Student: A tryptophan stands out in the site on this target, the glycine cleavage system H protein from Actinomycetota.

The target sequence is: MLGRGDPDRSVPATAPRSPWYVAADARRKHADSVDGRKTQVTEASLPEDLRYTREHEWVLKSGDSTVRIGITDYAQRQLNDVVFVQLPDVGKKVTAGEPFGEVESTKSVSDIFAPVNGTISALNEALSDSPELVNTDPYSGGWLVEIAVADAGSLDEALGGMLGAAEYREIIGDE

The starting minibinder is: PPPREITAEMSIPFLYRKVEAVIRDLDNMRARGSKNYDAISKAEILLANRIAAYDEAVRRAAQ

Here is the predicted structure of the unmutated complex.
């Protein structure tokens, strides 16, 4: 598929759209049959042994110098049905507080922020075919990446600076 | 920051890249022979929404 013009990777304002219209026809046939319900208003259990960020991510220490990252049940409810998770390759360096990926839903998009400095060491490969795991199992099967941190002491310090479940509950209750 | 909707308010080059990304990802699902028809259907809805935003942005710029 030709997705870009010759002169540069800049996007043309008047690019041809014929291939796109084939995909749009498929949309009209399926729009009403895939309406997922986001209306379950339940007090979501927040795992007590996770750390949380103000960017609505949970962080699990998965090894002496590794963490596993996902988004919270609150965050997945705000996004609605997740369609794609855009993740960097294993080996990509990430910087705390900077976005490194995205979660795309039928409704909206949210950036994924690195909670620690480090290097992406694993991706949840199940999400390429089963992105709905982010919605149905956010704290387990819906995990996103693991990050390897260079120094175990600095990892413990960073985790200590994150929110516990009670503190995070206060943040989402204020919203 | 909170989740954001991708709308015609965004720049045309950005909207074009979002359409391309969804097409690529949907093509990859199909090439893998995915049988997750619900996920494919949601991706098709997303693609239509991205195209609609791009088309509207182009229409506004032509006025």
């Amino acid at each position: 598929m030709l997705g870009r013009g010759d002169p540069d990777r800049s996007v043309p304002a008047t690019a041809p759209r014929s291939p796109w219209y084939v995909a749009a026809d498929a949309r009209r046939k399926h729009a009403d049959s895939v309406d997922g319900r986001k209306t379950q208003v339940t007090e979501a259990s927040l795992p007590e042994d996770l750390r949380y960020t103000r960017e609505h991510e949970w962080v699990l220490k998965s090894g002496d110098s590794t963490v596993r990252i996902g988004i919270t049940d609150y965050a997945q409810r705000q996004l609605n049905d997740v369609v794609f998770v855009q993740l960097p390759d294993v080996g990509k360096k990430v910087t705390a507080g900077e976005p490194f990926g995205e979660v795309e839903s039928t409704k909206s998009v949210s950036d994924i922020f690195a909670p620690v400095n480090g290097t992406i060491s694993a991706l949840n490969e199940a999400l390429s075919d089963s992105p709905e795991l982010v919605n149905t199992d956010p704290y387990s099967g819906g995990w996103l990446v693991e990050i390897a941190v260079a120094d175990a002491g600095s990892l413990d310090e960073a985790l200590g600076g994150m929110l516990g479940a009670a503190e995070y509950r206060e943040i989402i209750g204020d919203e | 920051p909170p989740p954001r909707e991708i709308t015609a308010e965004m720049s045309i080059p950005f909207l074009y890249r979002k359409v391309e990304a969804v097409i690529r990802d949907l093509d990859n699902m199909r090439a893998r022979g995915s049988k997750n028809y619900d996920a494919i259907s949601k991706a098709e809805i997303l693609l239509a929404n991205r195209i609609a935003a791009y088309d509207e942005a182009v229409r506004r710029a032509a006025q």

Tutor: That is target Trp20, which both binder helices touch in the starting model. Every structure and binding outcome we discuss comes from computation, not measurement. Each variant is compared with the template, the best design so far.

Student: Judge the binder's Lys42Met variant: does binding drop?

Tutor: Yes, predicted binding drops. Lys42, on helix 2, forms a salt bridge with target Asp81. Methionine still touches Asp81 but cannot pair with its charge, which probably explains the loss. The pose also shifts.

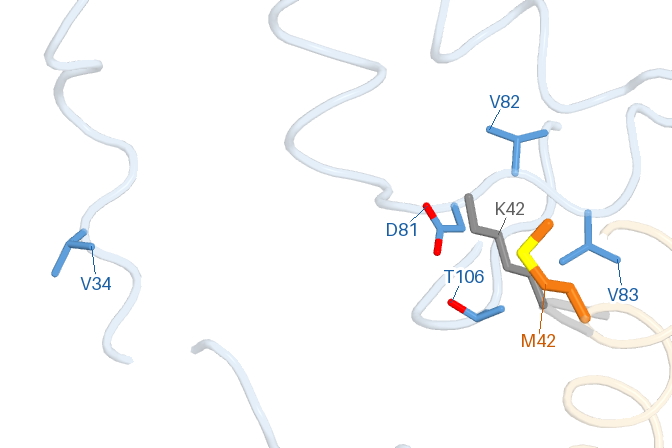
Lys42Met is shown with the old side chain gray, the new one orange, and target residues including Asp81 and Thr106 blue. In every panel, a dashed line is a polar contact in that particular model; the discussion ignores those that don't recur across predictions.

Student: Does Glu5Leu + Val19Ala + Arg32Glu + Ser41Asn improve recognition?

Tutor: No, modelled recognition worsens sharply, and the binder cannot be placed reliably. In the template, Val19 meets target Trp20 and Arg32 hydrogen-bonds to the target's Ser128 backbone, while Glu5 and Ser41 make little contact. Disturbing the first two may matter, but no mutation is isolated.

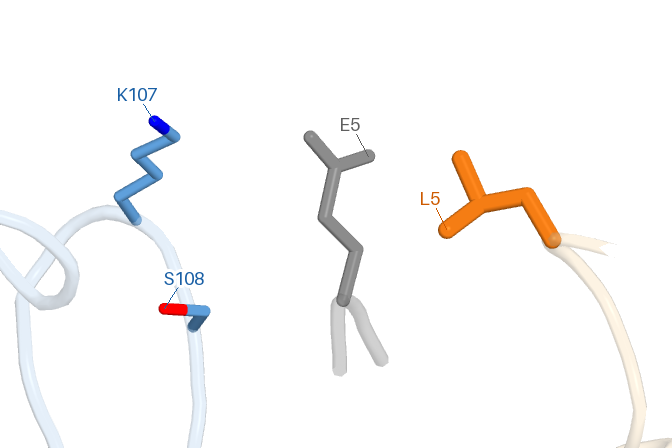
Glu5Leu is overlaid on the earlier pose beside target Lys107 and Ser108.

Student: Would Ile12Val be a gain or a loss?

Tutor: Neither, by prediction. On helix 1, Ile12 rests against target Ala13, whereas the shorter valine only grazes target Val11. This contact seems dispensable, and the template stays.

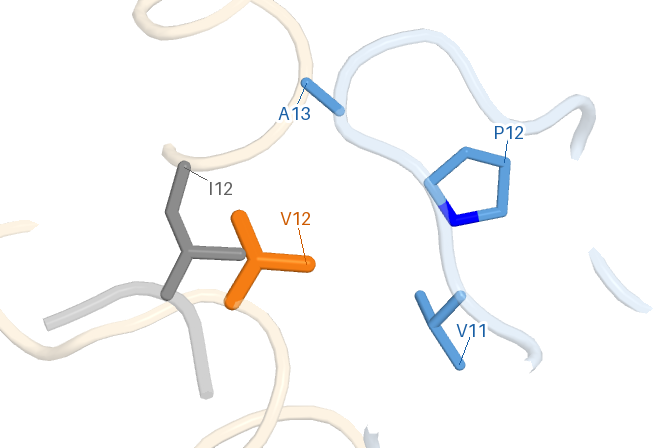
Ile12Val appears with target Val11, Pro12 and Ala13.

Student: Judge Ile23Phe: does binding drop?

Tutor: No, computed binding climbs. Ile23, on helix 1, touches target Trp20; phenylalanine also reaches target Pro19 and Ala23, plausibly covering this nonpolar patch better. Phe23 enters the template.

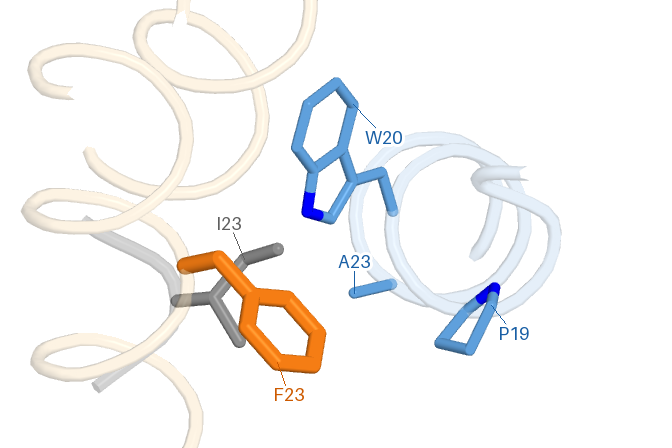
Ile23Phe appears with target Pro19, Trp20 and Ala23.

Student: Does Arg24Glu + Asp25Gln improve recognition?

Tutor: Yes, predicted recognition improves, and both carry forward. Helix 1 position 24 makes no lasting contact either way. Position 25 stays against target Phe84 but trades a hydrogen bond with Gln86 for one with the Ser128 backbone. Binder Glu44 also gains a salt bridge to target Lys29. Either mutation could be responsible.

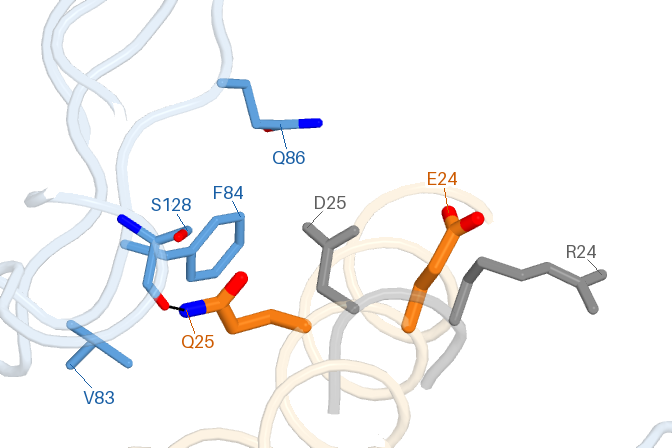
Arg24Glu + Asp25Gln is shown with target Phe84, Gln86 and Ser128.

Student: Would Lys42Gln be a gain or a loss?

Tutor: A large predicted loss. A hydrogen bond replaces the salt bridge to target Asp81, and binder Glu44 loses its bridge too. Both neutral replacements fare worse, suggesting that the positive charge matters.

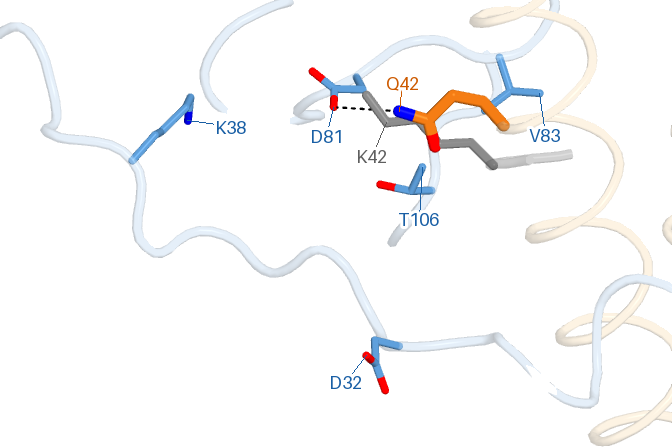
Lys42Gln appears with target Asp81, Val83 and Thr106.

Student: Judge Phe23Leu: does binding drop?

Tutor: No, it holds steady in the model. Leucine keeps target Trp20 but gives up Pro19, so a ring seems unnecessary. The contacts don't explain why leucine matches phenylalanine when isoleucine doesn't. Phe23 stays.

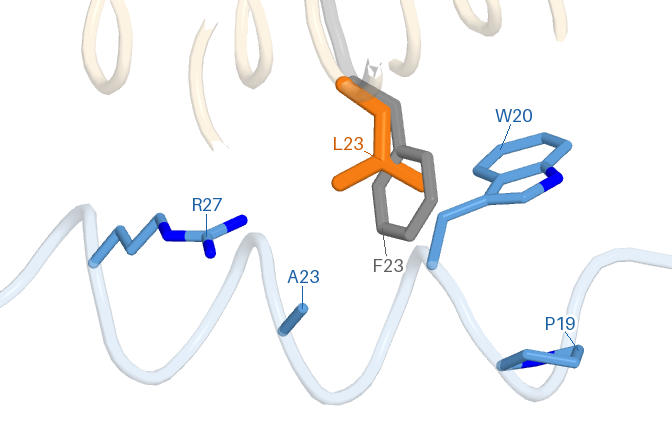
Phe23Leu is drawn with target Pro19, Trp20 and Arg27.

Student: Does Ala43Phe improve recognition?

Tutor: No, computed recognition is far worse. Ala43, on helix 2, only brushes target Val83. Phenylalanine reaches target Phe84, but the pose shifts, breaking links from binder Arg4 to target Glu102 and binder Asn36 to target Glu132. The rigid ring may fit poorly here.

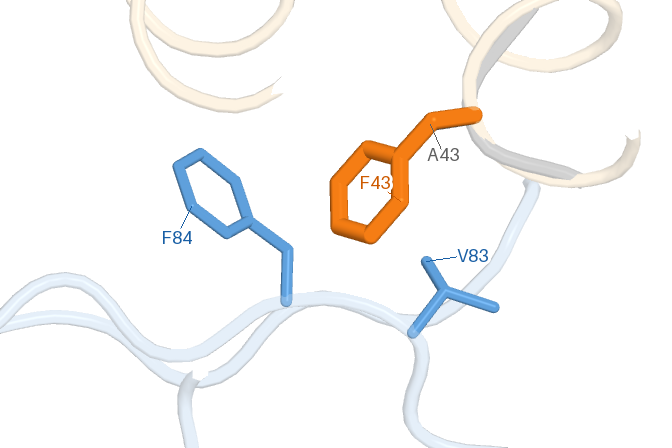
Ala43Phe is shown near target Val83 and Phe84, with the old binder overlaid on the new pose.

Student: Would Phe23Trp + Arg50Lys be a gain or a loss?

Tutor: A large predicted loss, leaving no trustworthy pose. Beforehand, Phe23 meets target Pro19 and Trp20, and Arg50 on helix 2 pairs with target Glu104. Tryptophan might be too bulky, or lysine might pair less well; we cannot separate them.

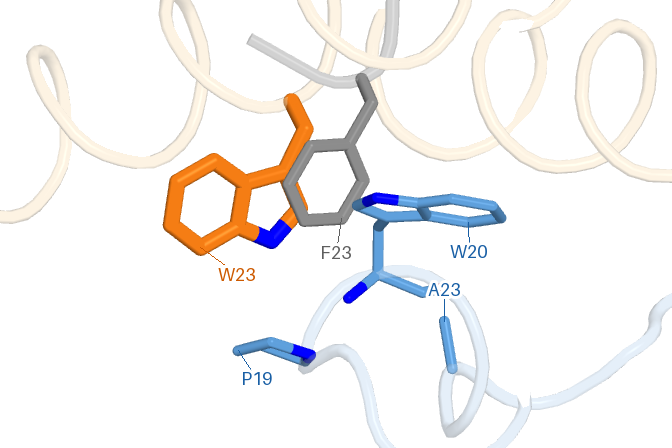
Phe23Trp appears with target Pro19, Trp20 and Ala23.

Student: Judge Glu20Gln: does binding drop?

Tutor: No, expected binding holds steady. This helix 1 glutamate only skims target Trp20, and glutamine makes no consistent contact, so the charge seems unimportant. The template is unchanged.

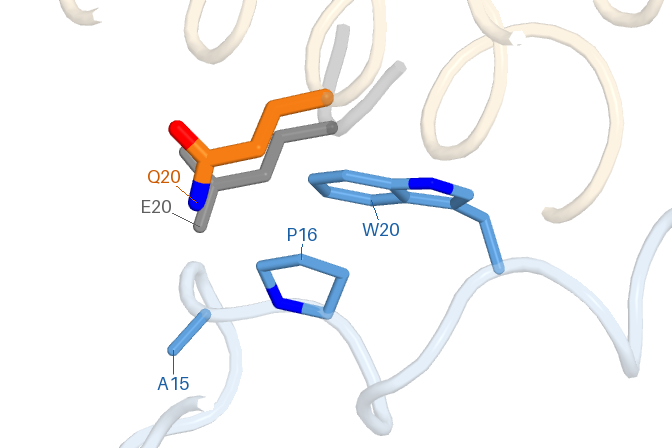
Glu20Gln is drawn with target Ala15, Pro16 and Trp20.

Student: Does Pro1His + Lys18Asn + Met29Arg + Glu44Arg improve recognition?

Tutor: No, modelled recognition worsens greatly, and the pose moves. Binder position 18 exchanges salt bridges with target Glu102 and Glu104 for a hydrogen bond to Glu104, while position 44 loses its bridge to target Lys29. His1 retains target Phe113, and position 29 moves from target Asp129 to Pro131 and the Val83 and Ser128 backbones. The lost charge pairs are plausible, unproven causes.

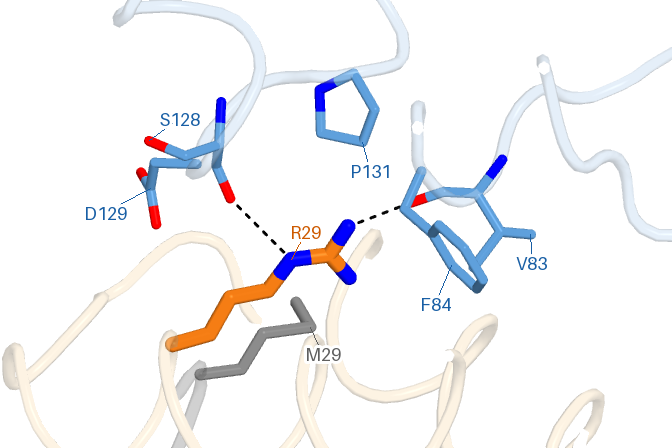
Met29Arg appears with target Val83, Ser128, Asp129 and Pro131.

Student: Would Arg50Tyr be a gain or a loss?

Tutor: A predicted gain, so Tyr50 joins the template. Its hydrogen bond replaces the salt bridge to target Glu104. The pose shifts, and binder Ile6 gains a backbone hydrogen bond with target Lys107. The benefit may come from that repositioning.

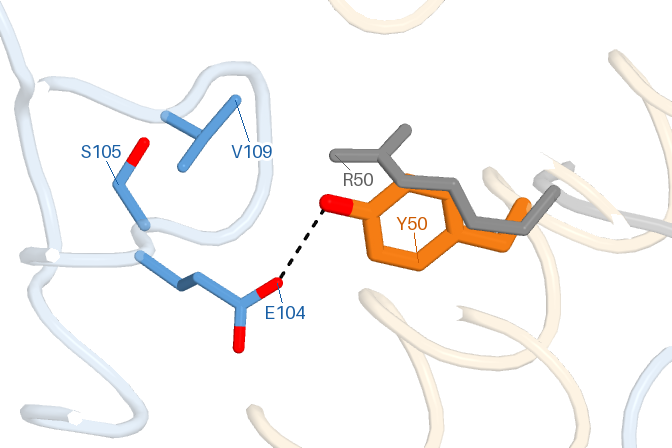
Arg50Tyr is shown with target Glu104, Ser105 and Val109.

Student: Judge Pro2Asp + Ile51Gly: does binding drop?

Tutor: Yes, computed binding drops steeply. Ile51, on helix 2, nestles against target Tyr21, Ala24 and Arg28; glycine scarcely reaches Trp20. Binder loop position 2 goes from grazing target Ser110 to a backbone hydrogen bond with it. Glycine removes packing and can destabilize helices, making it the likelier cause, though it isn't tested alone.

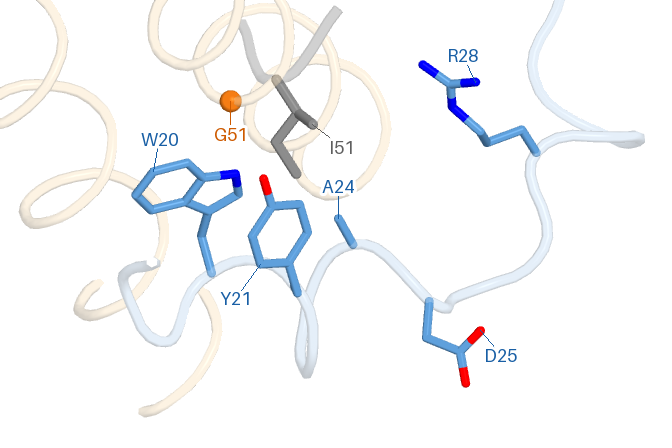
Ile51Gly appears with target Trp20, Tyr21, Ala24 and Arg28.

Student: Does Glu9Asp + Phe14Tyr + Glu20Tyr + Ala43Leu improve recognition?

Tutor: Yes, predicted recognition improves, with a shifted pose, and all four carry forward. Loop position 9 remains unengaged. Position 14 on helix 1, previously without steady contact, now hydrogen-bonds to target Glu102. Position 20 adds target Pro19 to its Trp20 contact, and position 43 adds target Val83 to Phe84. Leucine may fit where phenylalanine doesn't, but the credit belongs to the set.

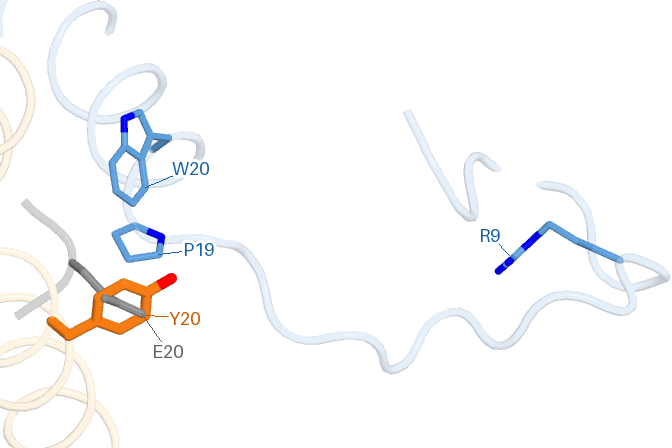
Glu20Tyr is drawn with target Arg9, Pro19 and Trp20.

Student: Would Lys18Arg be a gain or a loss?

Tutor: A loss, in the model. Lys18, on helix 1, bridges target Glu102 and Glu104. Arginine keeps Glu104 and the hydrogen bond to target Gln86, but loses Glu102. It also leans on target Phe84, which binder Ala21 and Leu46 stop touching. Its broader tip may crowd this spot.

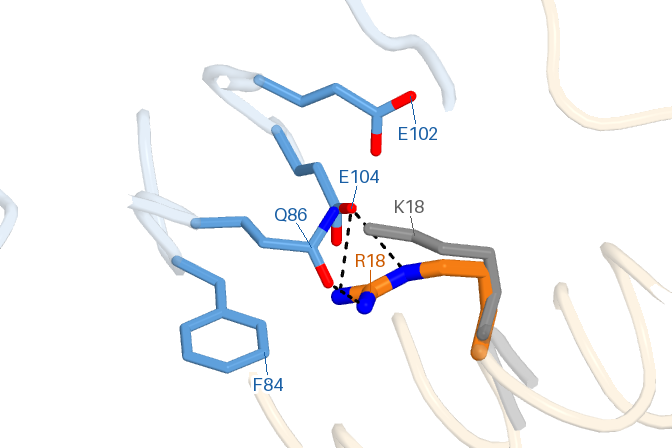
Lys18Arg appears with target Phe84, Gln86, Glu102 and Glu104.

Student: Judge Tyr14Arg: does binding drop?

Tutor: Yes, predicted binding drops sharply. Arginine replaces tyrosine's hydrogen bond and packing at target Glu102 with a salt bridge, but binder Arg4 loses its own bridge there. The arginines may compete for one partner.

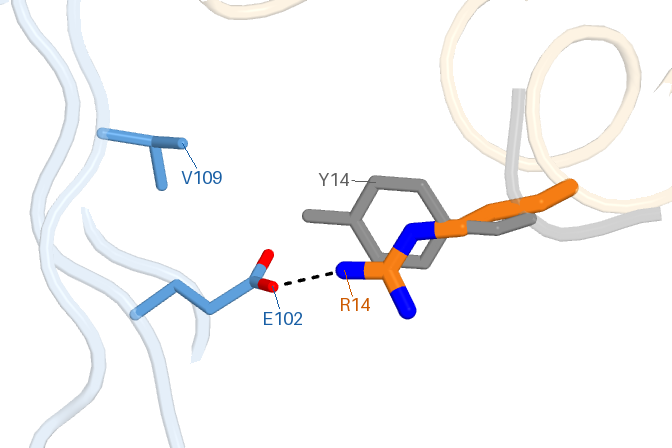
Tyr14Arg is shown with target Glu102 and Val109.

Student: Which design is best overall?

Tutor: The template carrying Glu9Asp + Phe14Tyr + Glu20Tyr + Ile23Phe + Arg24Glu + Asp25Gln + Ala43Leu + Arg50Tyr. Its predicted binding is far better than the start's, and its interface is confidently modelled.

Its sequence is: PPPREITADMSIPYLYRKVYAVFEQLDNMRARGSKNYDAISKLEILLANYIAAYDEAVRRAAQ

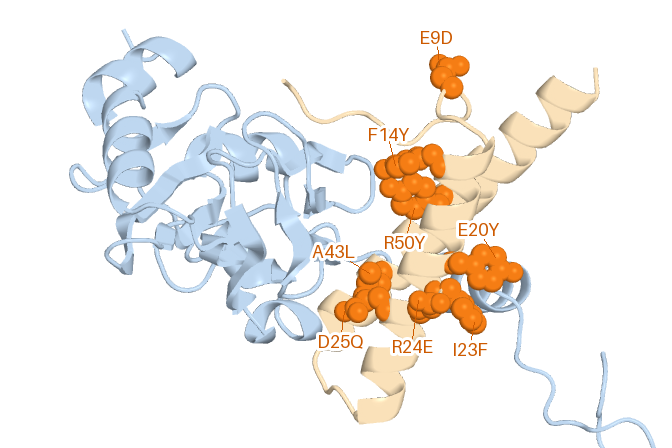
The final complex shows the target pale blue, the binder pale orange, and side chains that differ from the start as orange spheres.

Student: What does this target want from a binder?

Tutor: The predictions favor well-placed partners for its acidic residues: binder Lys42 for target Asp81, Lys18 for Glu102 and Glu104, and hydrogen-bonding tyrosines at 14 and 50 for those same glutamates. Binder Arg4 also pairs with target Glu102 and Asp111, though it is never varied.

They also favor nonpolar coverage of two patches. Around target Pro19 and Trp20, that means phenylalanine or leucine at binder position 23, alongside Val19, Tyr20 and Ile51. At target Val83 and Phe84, it means binder Leu43 and Leu46. Apart from position 23, support for these comes from combined mutations or contacts alone.

They disfavor neutralizing binder position 42, phenylalanine at 43, arginine at 14 or 18, and probably glycine at 51.